The target is a pyrroline-5-carboxylate reductase from Sphingomonadaceae, or possibly a single domain of it.

Target sequence: MNFDDLLSLAQSAAKIVTASGLIPGAAPIVDAVNEIVDVVRRNVEQGKDVLAADQIEQLNTILDQVHARVLSVSDRLDKAAEAASKR

The site is mostly helical, with extensive aliphatic surfaces, scattered charged residues and a short loop rich in glycine. The binder is a three-helix minibinder of 94 residues.

Starting binder sequence: NEELLKKIAKFLKAFEKYSEAVDKYLLKQAKKFLKKDDDDDDEKEKLIKAIRRGKRMLRRIFLLLLFLQYIVFIMSGGDPEEFRKFVKKRIEEF

Folding the sequences together gives this model.
């Protein structure tokens, strides 16, 4: 998967998240993604340097922690749906 | 690049708020339903549909998280083909 494929996927996901309206707070996530995309696009167009190695390591650590939290929320939702279904 | 880090921090804060909303609205409603002694099939169906919609939204947020990890990986000089293996593993974990 290259950058353009991921960008298209992220923009599609942001559009669907905004349209869902299911849970308050989805719009700020979409806004943050759009801002990140704009910054990345500008950096690529300007040929700017990548982040420093220690910044990259810190970001990877943070993103792994967020990933673990996403999996925890996913598991709790699955278990709640299963419990409701068995009743 | 301080601007990029600031935008990533904004994303993380927004996700924390979403996670709190899931706890307060979806999981709390599920606990209330499970404590009842009635067999209201309409309430059960509505609850399961709401949870499934919340799960679909979480999957899309998960894909945005993968996009952020891709940006960090490419900025570190990584090979896009090696990232493909990483994405497959993360999707399987979800």
């Amino acid at each position: 998967m290259n950058f353009d494929d991921l960008l298209s996927l992220a923009q599609s996901a942001a559009k669907i998240v905004t349209a869902s309206g299911l849970i308050p707070g989805a719009a700020p996530i979409v806004d943050a993604v759009n801002e990140i995309v704009d910054v990345v696009r500008r950096n690529v167009e300007q040929g700017k340097d990548v982040l420093a190695a220690d910044q990259i390591e810190q970001l990877n650590t943070i993103l792994d922690q967020v990933h673990a939290r996403v999996l925890s929320v996913s598991d709790r939702l699955d278990k709640a749906a299963e419990a409701a279904s068995k009743r | 690049n301080e601007e990029l880090l600031k935008k990533i921090a904004k994303f993380l804060k927004a996700f924390e708020k979403y996670s709190e909303a899931v706890d307060k609205y979806l999981l709390k409603q599920a606990k209330k339903f499970l404590k009842k002694d009635d067999d209201d099939d309409d309430e059960k169906e509505k609850l399961i549909k709401a949870i499934r919609r919340g799960k679909r939204m979480l999957r899309r947020i998960f894909l945005l998280l993968l996009f952020l990890q891709y940006i960090v990986f490419i900025m570190s000089g990584g090979d896009p083909e090696e990232f493909r293996k990483f994405v497959k593993k993360r999707i399987e974990e979800f």

All structures and binding outcomes described here are computed predictions, not laboratory measurements. Each trial mutates the baseline, the best binder up to that point.

## Trial 1: F62->M + R90->Y

The F62->M + R90->Y variant is predicted to bind less strongly than the baseline and is dropped. In the baseline, F62 (helix 2) lies against target H67 and V70, while R90 (helix 3) pairs with target D64 and hydrogen-bonds to H67. Losing the ring or the charge could matter, but the variant cannot be placed reliably enough to tell.

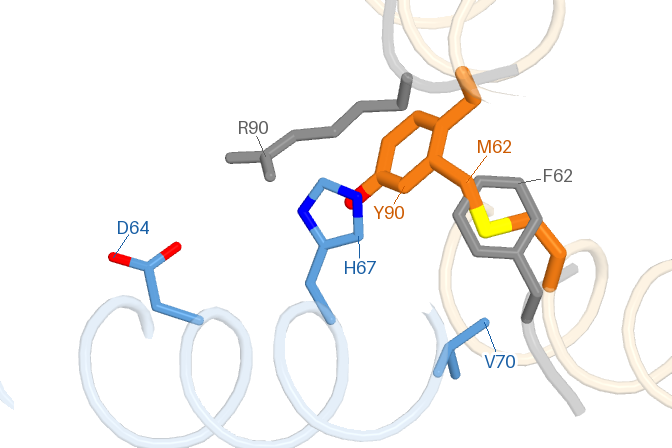
F62->M + R90->Y near target D64, H67 and V70, with old side chains gray, new ones orange and target residues blue. Each close-up shows one of several predicted models, with close polar atoms joined by dashes; the text goes by what most predictions agree on, which may be fewer bonds.

## Trial 2: I74->S

As a variant of the baseline, I74->S is a far stronger predicted binder and is carried forward. Neither side chain at this helix 2 position touches the target consistently, so direct contacts do not explain the gain. Elsewhere, binder N1 and L65 gain contacts with target Q55 and L63, respectively, which may reflect altered seating.

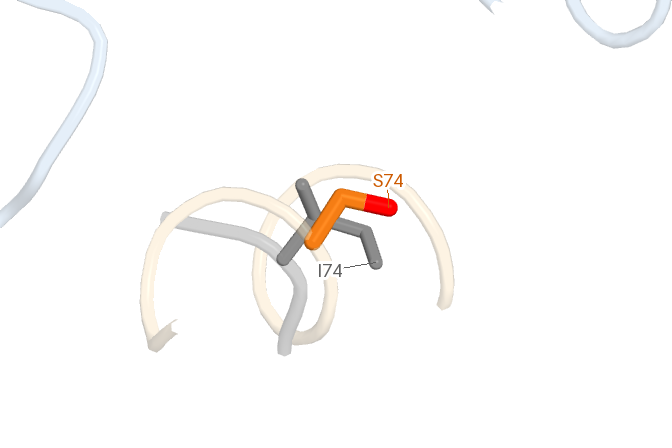
I74->S, with no target residue near enough to draw.

## Trial 3: L12->Q + R90->K

With L12->Q + R90->K, the binder's hold is expected to tighten, and both mutations are kept. Q12 (helix 1) preserves packing against target I62 and V66 while hydrogen-bonding to Q65, a plausible fit for an amide at a nonpolar patch's edge. Binder K90 retains the salt bridge to target D64. Neither mutation can be credited alone.

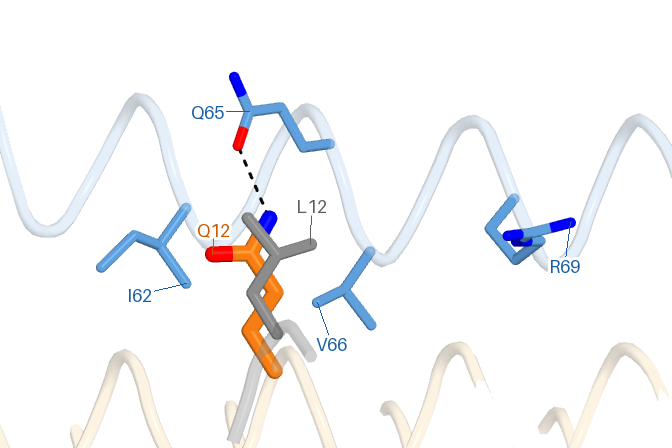
L12->Q beside target I62, Q65, V66 and R69.

## Trial 4: Y18->I + M57->Q

Against the baseline, Y18->I + M57->Q likely ties on predicted binding and is not kept. I18 (helix 1) loses tyrosine's hydrogen bond to the target I23 backbone but still meets A26 and I29. Q57 (helix 2) leaves target T18 and bonds to the backbone of L22 and I23, possibly compensating.

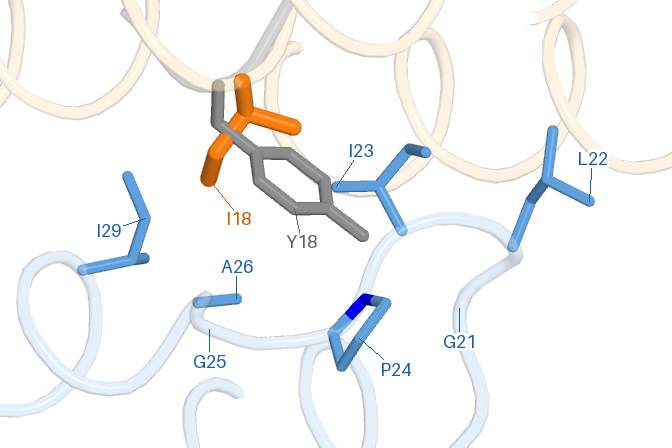
Y18->I beside target G21 to A26 and I29.

## Trial 5: F11->A + K90->E

In the model, F11->A + K90->E seems to bind less strongly than the baseline, and it is rejected. F11 (helix 1) covers target I29, A32, V33 and I36, a patch that alanine scarcely reaches. Binder E90 replaces the salt bridge to target D64 with a nearby like charge. Lost packing, repulsion or both could be responsible.

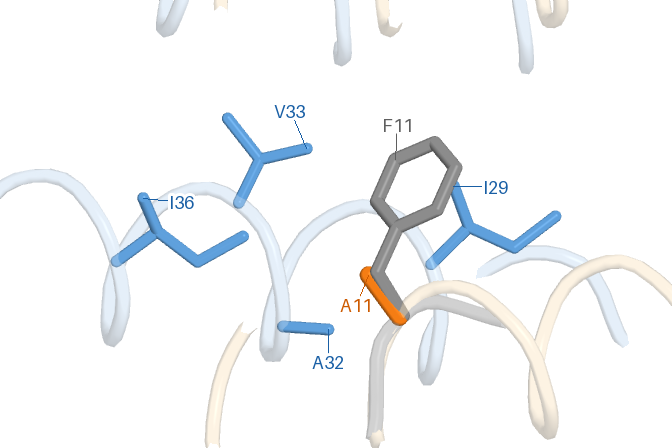
F11->A facing target I29, A32, V33 and I36.

## Trial 6: E16->S + L58->D

E16->S + L58->D gives a far weaker predicted binder and is discarded. S16 (helix 1) hydrogen-bonds to target R69, against which glutamate rests in the baseline. D58 (helix 2) bonds to the target S74 backbone but stays against V73, as leucine does. Stripping water from a carboxylate in this nonpolar setting is a plausible cost, though the trial does not isolate it.

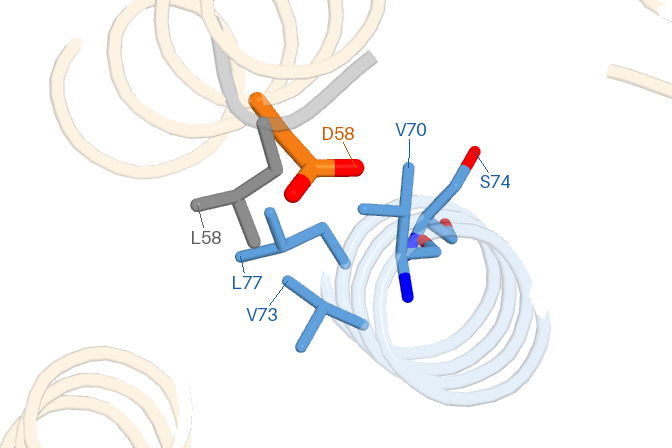
L58->D among target V70, V73, S74 and L77.

## Trial 7: L64->M + L68->F

With L64->M + L68->F, the modelled hold loosens, so both helix 2 leucines stay. Each leucine contacts target A10 and V33. Methionine exchanges target A14 for A13, and phenylalanine exchanges A10 for L63. Both replacements remain hydrophobic, suggesting that shape matters here.

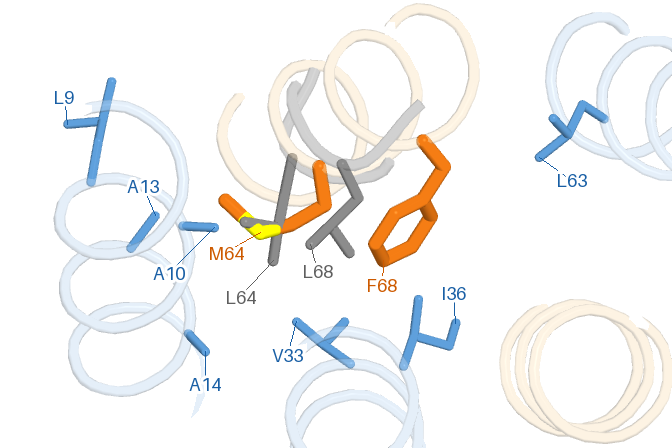
L64->M + L68->F among target L9, A10, A13, A14, V33, I36 and L63.

## Trial 8: Y18->K + Q69->I

Y18->K + Q69->I likely matches the baseline in predicted binding and is set aside. Binder K18 keeps the bond to the target I23 backbone but loses the ring's packing. I69 (helix 2) retains target L63 while giving up L59 and the hydrogen bond to N60. The lost interactions appear dispensable in this combination.

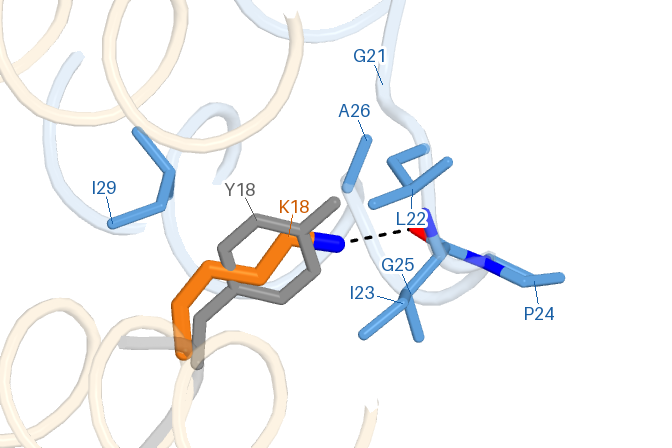
Y18->K beside target G21 to A26 and I29.

## Trial 9: I48->Q + K55->S

The I48->Q + K55->S variant is computed to bind less strongly and is not retained. Both positions lie in helix 2. Isoleucine rests on target S85, which glutamine only grazes. Serine hydrogen-bonds to target S74 but forfeits lysine's packing against L77 and salt bridge to D78. Reduced packing at either position may explain the decline.

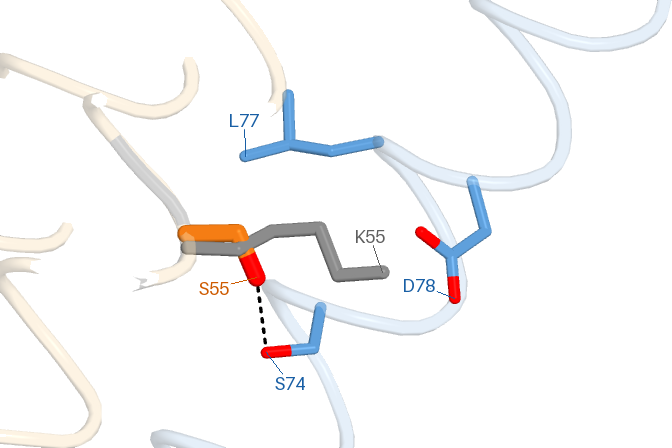
K55->S near target S74, L77 and D78.

## Trial 10: Y18->Q + Q69->V

Y18->Q + Q69->V is predicted to be about as effective as the baseline, which stands. Binder Q18 preserves the bond to the target I23 backbone and contact with A26 and I29. Binder V69 keeps target L59 and L63 without bonding to N60, again suggesting that this hydrogen bond is optional.

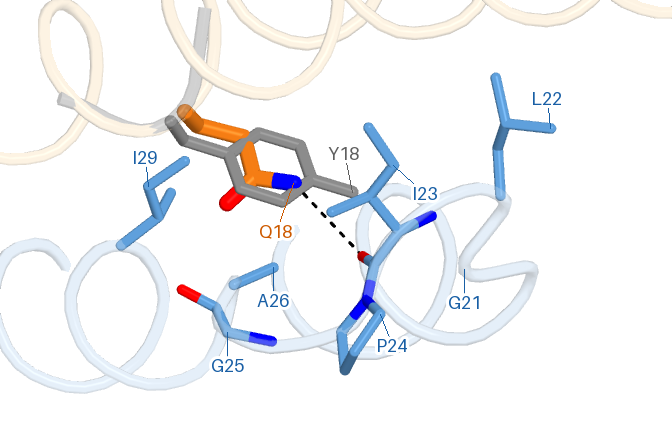
Y18->Q beside target G21 to A26 and I29.

## Trial 11: L66->Q + S76->E

With L66->Q + S76->E, the hold is expected to stay similar, and the pair is not adopted. In helix 2, Q66 loses leucine's contact with target L63, while E76 lies against target I56 where serine only brushes L51. The binder also shifts, bringing its I8 and F11 onto target L63, which may offset the loss.

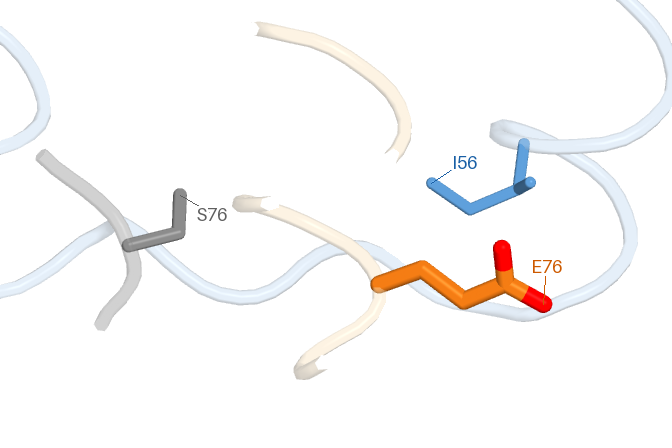
S76->E near target I56, with the old binder superimposed on the new pose.

## Trial 12: K7->Y + K44->Y

Against the baseline, K7->Y + K44->Y likely ties on computed binding and is left out. Y7 (helix 1) keeps lysine's packing against target E35, I36 and V39 but loses the E35 salt bridge. Y44 (helix 2) trades a hydrogen bond to the target R87 backbone for contact with S85. Aromatic packing may substitute for the polar interactions.

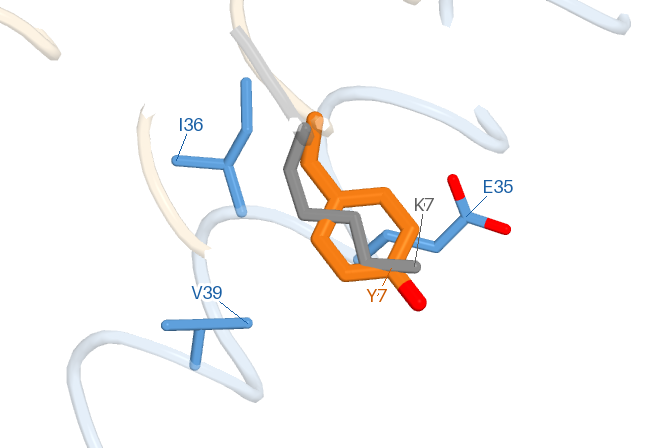
K7->Y facing target E35, I36 and V39.

## Trial 13: I61->R + I71->V

The I61->R + I71->V variant is predicted to bind far less strongly and is rejected. In baseline helix 2, I61 meets target V17 and I29, and I71 meets target L6 and L7. Arginine would bring charge into a nonpolar patch, and valine would shorten the reach to the leucines. Both explanations are tentative because the variant's placement is uncertain.

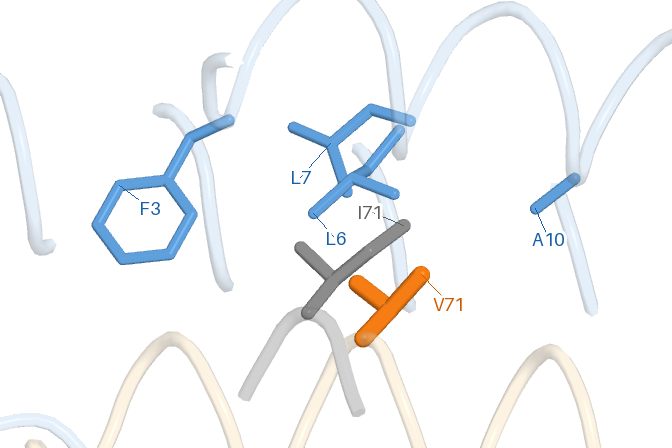
I71->V near target F3, L6, L7 and A10.

## Trial 14: L66->V + M75->V

L66->V + M75->V yields a comparable binder in the model, leaving the baseline unchanged. In helix 2, V66 still reaches target L63, and V75 keeps target F3 and V44 while exchanging V40 for V50. Smaller hydrophobic side chains seem adequate here.

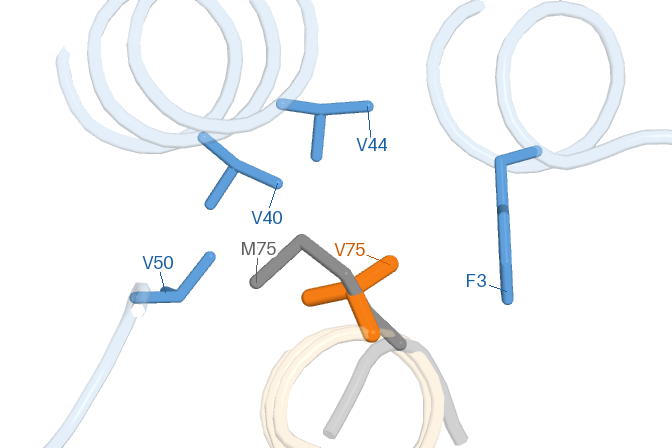
M75->V among target F3, V40, V44 and V50.

## Trial 15: N1->S + I8->F

With N1->S + I8->F, the predicted hold tightens, and both mutations enter the baseline. The binder's terminal S1 keeps the backbone hydrogen bond to target Q55. F8 (helix 1) retains target I36 and L59 but loses I62. The larger ring may fill this nonpolar space better, although the contacts do not establish which mutation helps.

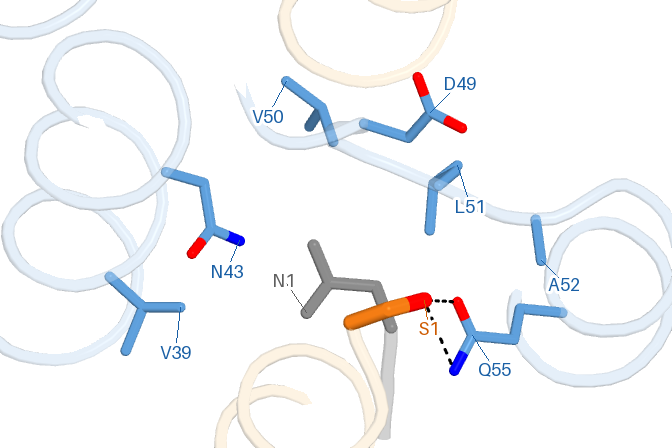
N1->S near target V39, N43, D49 to A52 and Q55.

## Trial 16: E20->M + K55->E

E20->M + K55->E likely draws level with the baseline in predicted binding and is not kept. Position 20 (helix 1) has little target contact with either side chain. Binder E55 still packs against target L77 but now presents a like charge to D78. Binder R52 forms a salt bridge with that aspartate, perhaps cushioning the reversal.

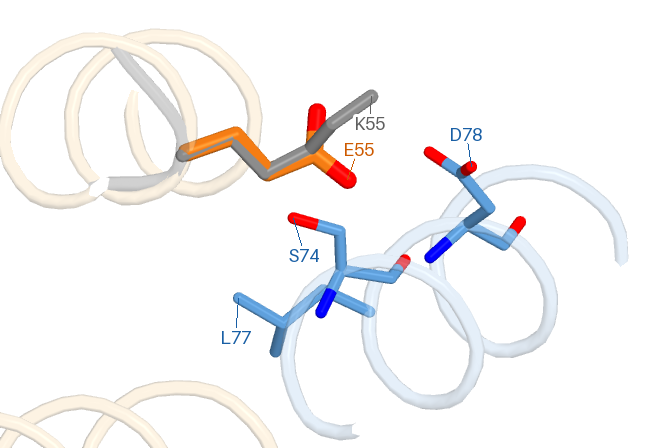
K55->E near target S74, L77 and D78.

## Trial 17: K7->A + F86->R

In the model, K7->A + F86->R seems to bind more strongly, and it becomes the baseline. Binder A7 still touches target E35 and I36 but loses V39 and the salt bridge. R86 (helix 3) leaves phenylalanine's contact with target L63 to lie against N60 and pair with D64. This new charge pairing may help, but neither mutation is tested alone.

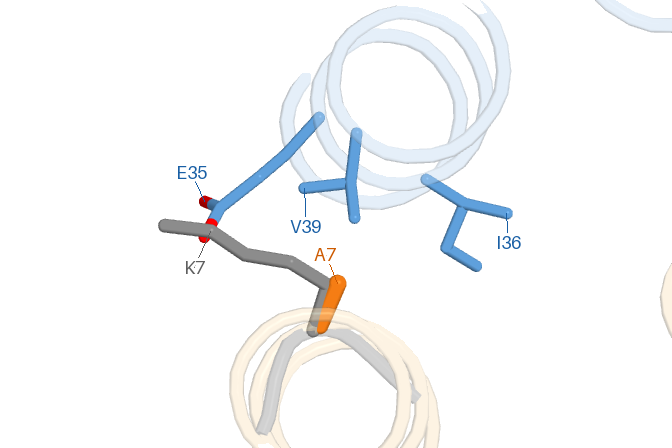
K7->A facing target E35, I36 and V39.

## Trial 18: V22->T

V22->T is predicted to be about as effective as the baseline and is not adopted. V22 (helix 1) rests against target I23, which the similarly shaped but more polar threonine only skims. That contact probably contributes little.

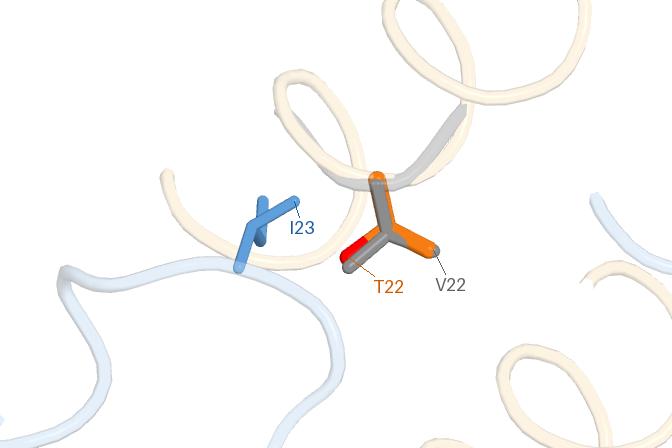
V22->T beside target I23.

## Trial 19: L5->Y + K55->V

With L5->Y + K55->V, the expected hold is about unchanged, and the baseline stays. Y5 (helix 1) keeps target Q58 and trades Q55 and L59 for I62. Binder V55 loses the salt bridge to target D78 but retains S74 and L77. Valine and glutamate both preserve L77 contact in tied variants, whereas serine loses it in a weaker one, so packing may matter more than charge here.

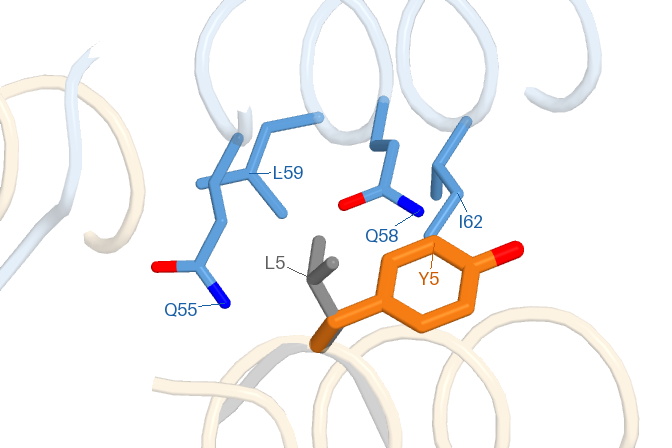
L5->Y near target Q55, Q58, L59 and I62.

## Final design

The best design is that of trial 17, which is predicted to bind far better than the start. It carries N1->S + K7->A + I8->F + L12->Q + I74->S + F86->R + R90->K.

Final binder sequence: SEELLKAFAKFQKAFEKYSEAVDKYLLKQAKKFLKKDDDDDDEKEKLIKAIRRGKRMLRRIFLLLLFLQYIVFSMSGGDPEEFRKRVKKKIEEF

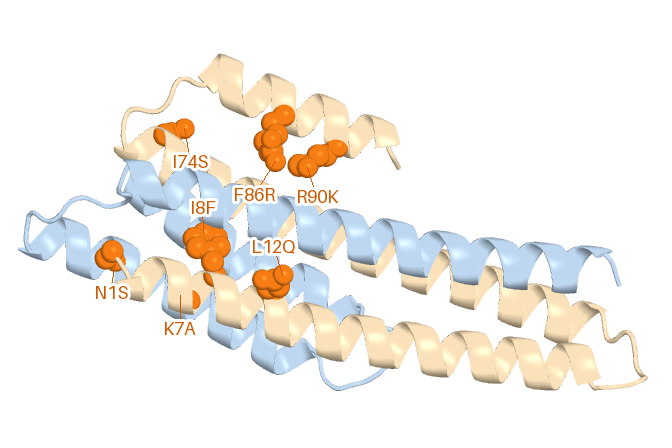
The final complex, with the target pale blue, the binder pale orange and side chains that differ from the start as orange spheres.

## What the predictions favor

The predictions favor a broad hydrophobic interface with polar edges, although paired mutations leave most individual assignments tentative. On binder helix 1, aromatic F8 and F11 cover the target surface formed by I29, V33, I36 and L59, while binder Q12 offers an amide to target Q65. On helix 2, aliphatic residues at 58, 61, 64, 68 and 71 suit the target's nonpolar helical faces, and position 55 appears to need enough side chain to reach target L77. Serine is strongly preferred to isoleucine at binder position 74, for reasons the contacts leave open. On helix 3, basic residues at 86 and 90 complement target D64.

Binder positions 18, 66 and 69 tolerate varied side chains. The changes to avoid are charge at 58 or 61, an acid at 90, truncation of F11, and the combined replacement of L64 and L68 with longer or bulkier side chains.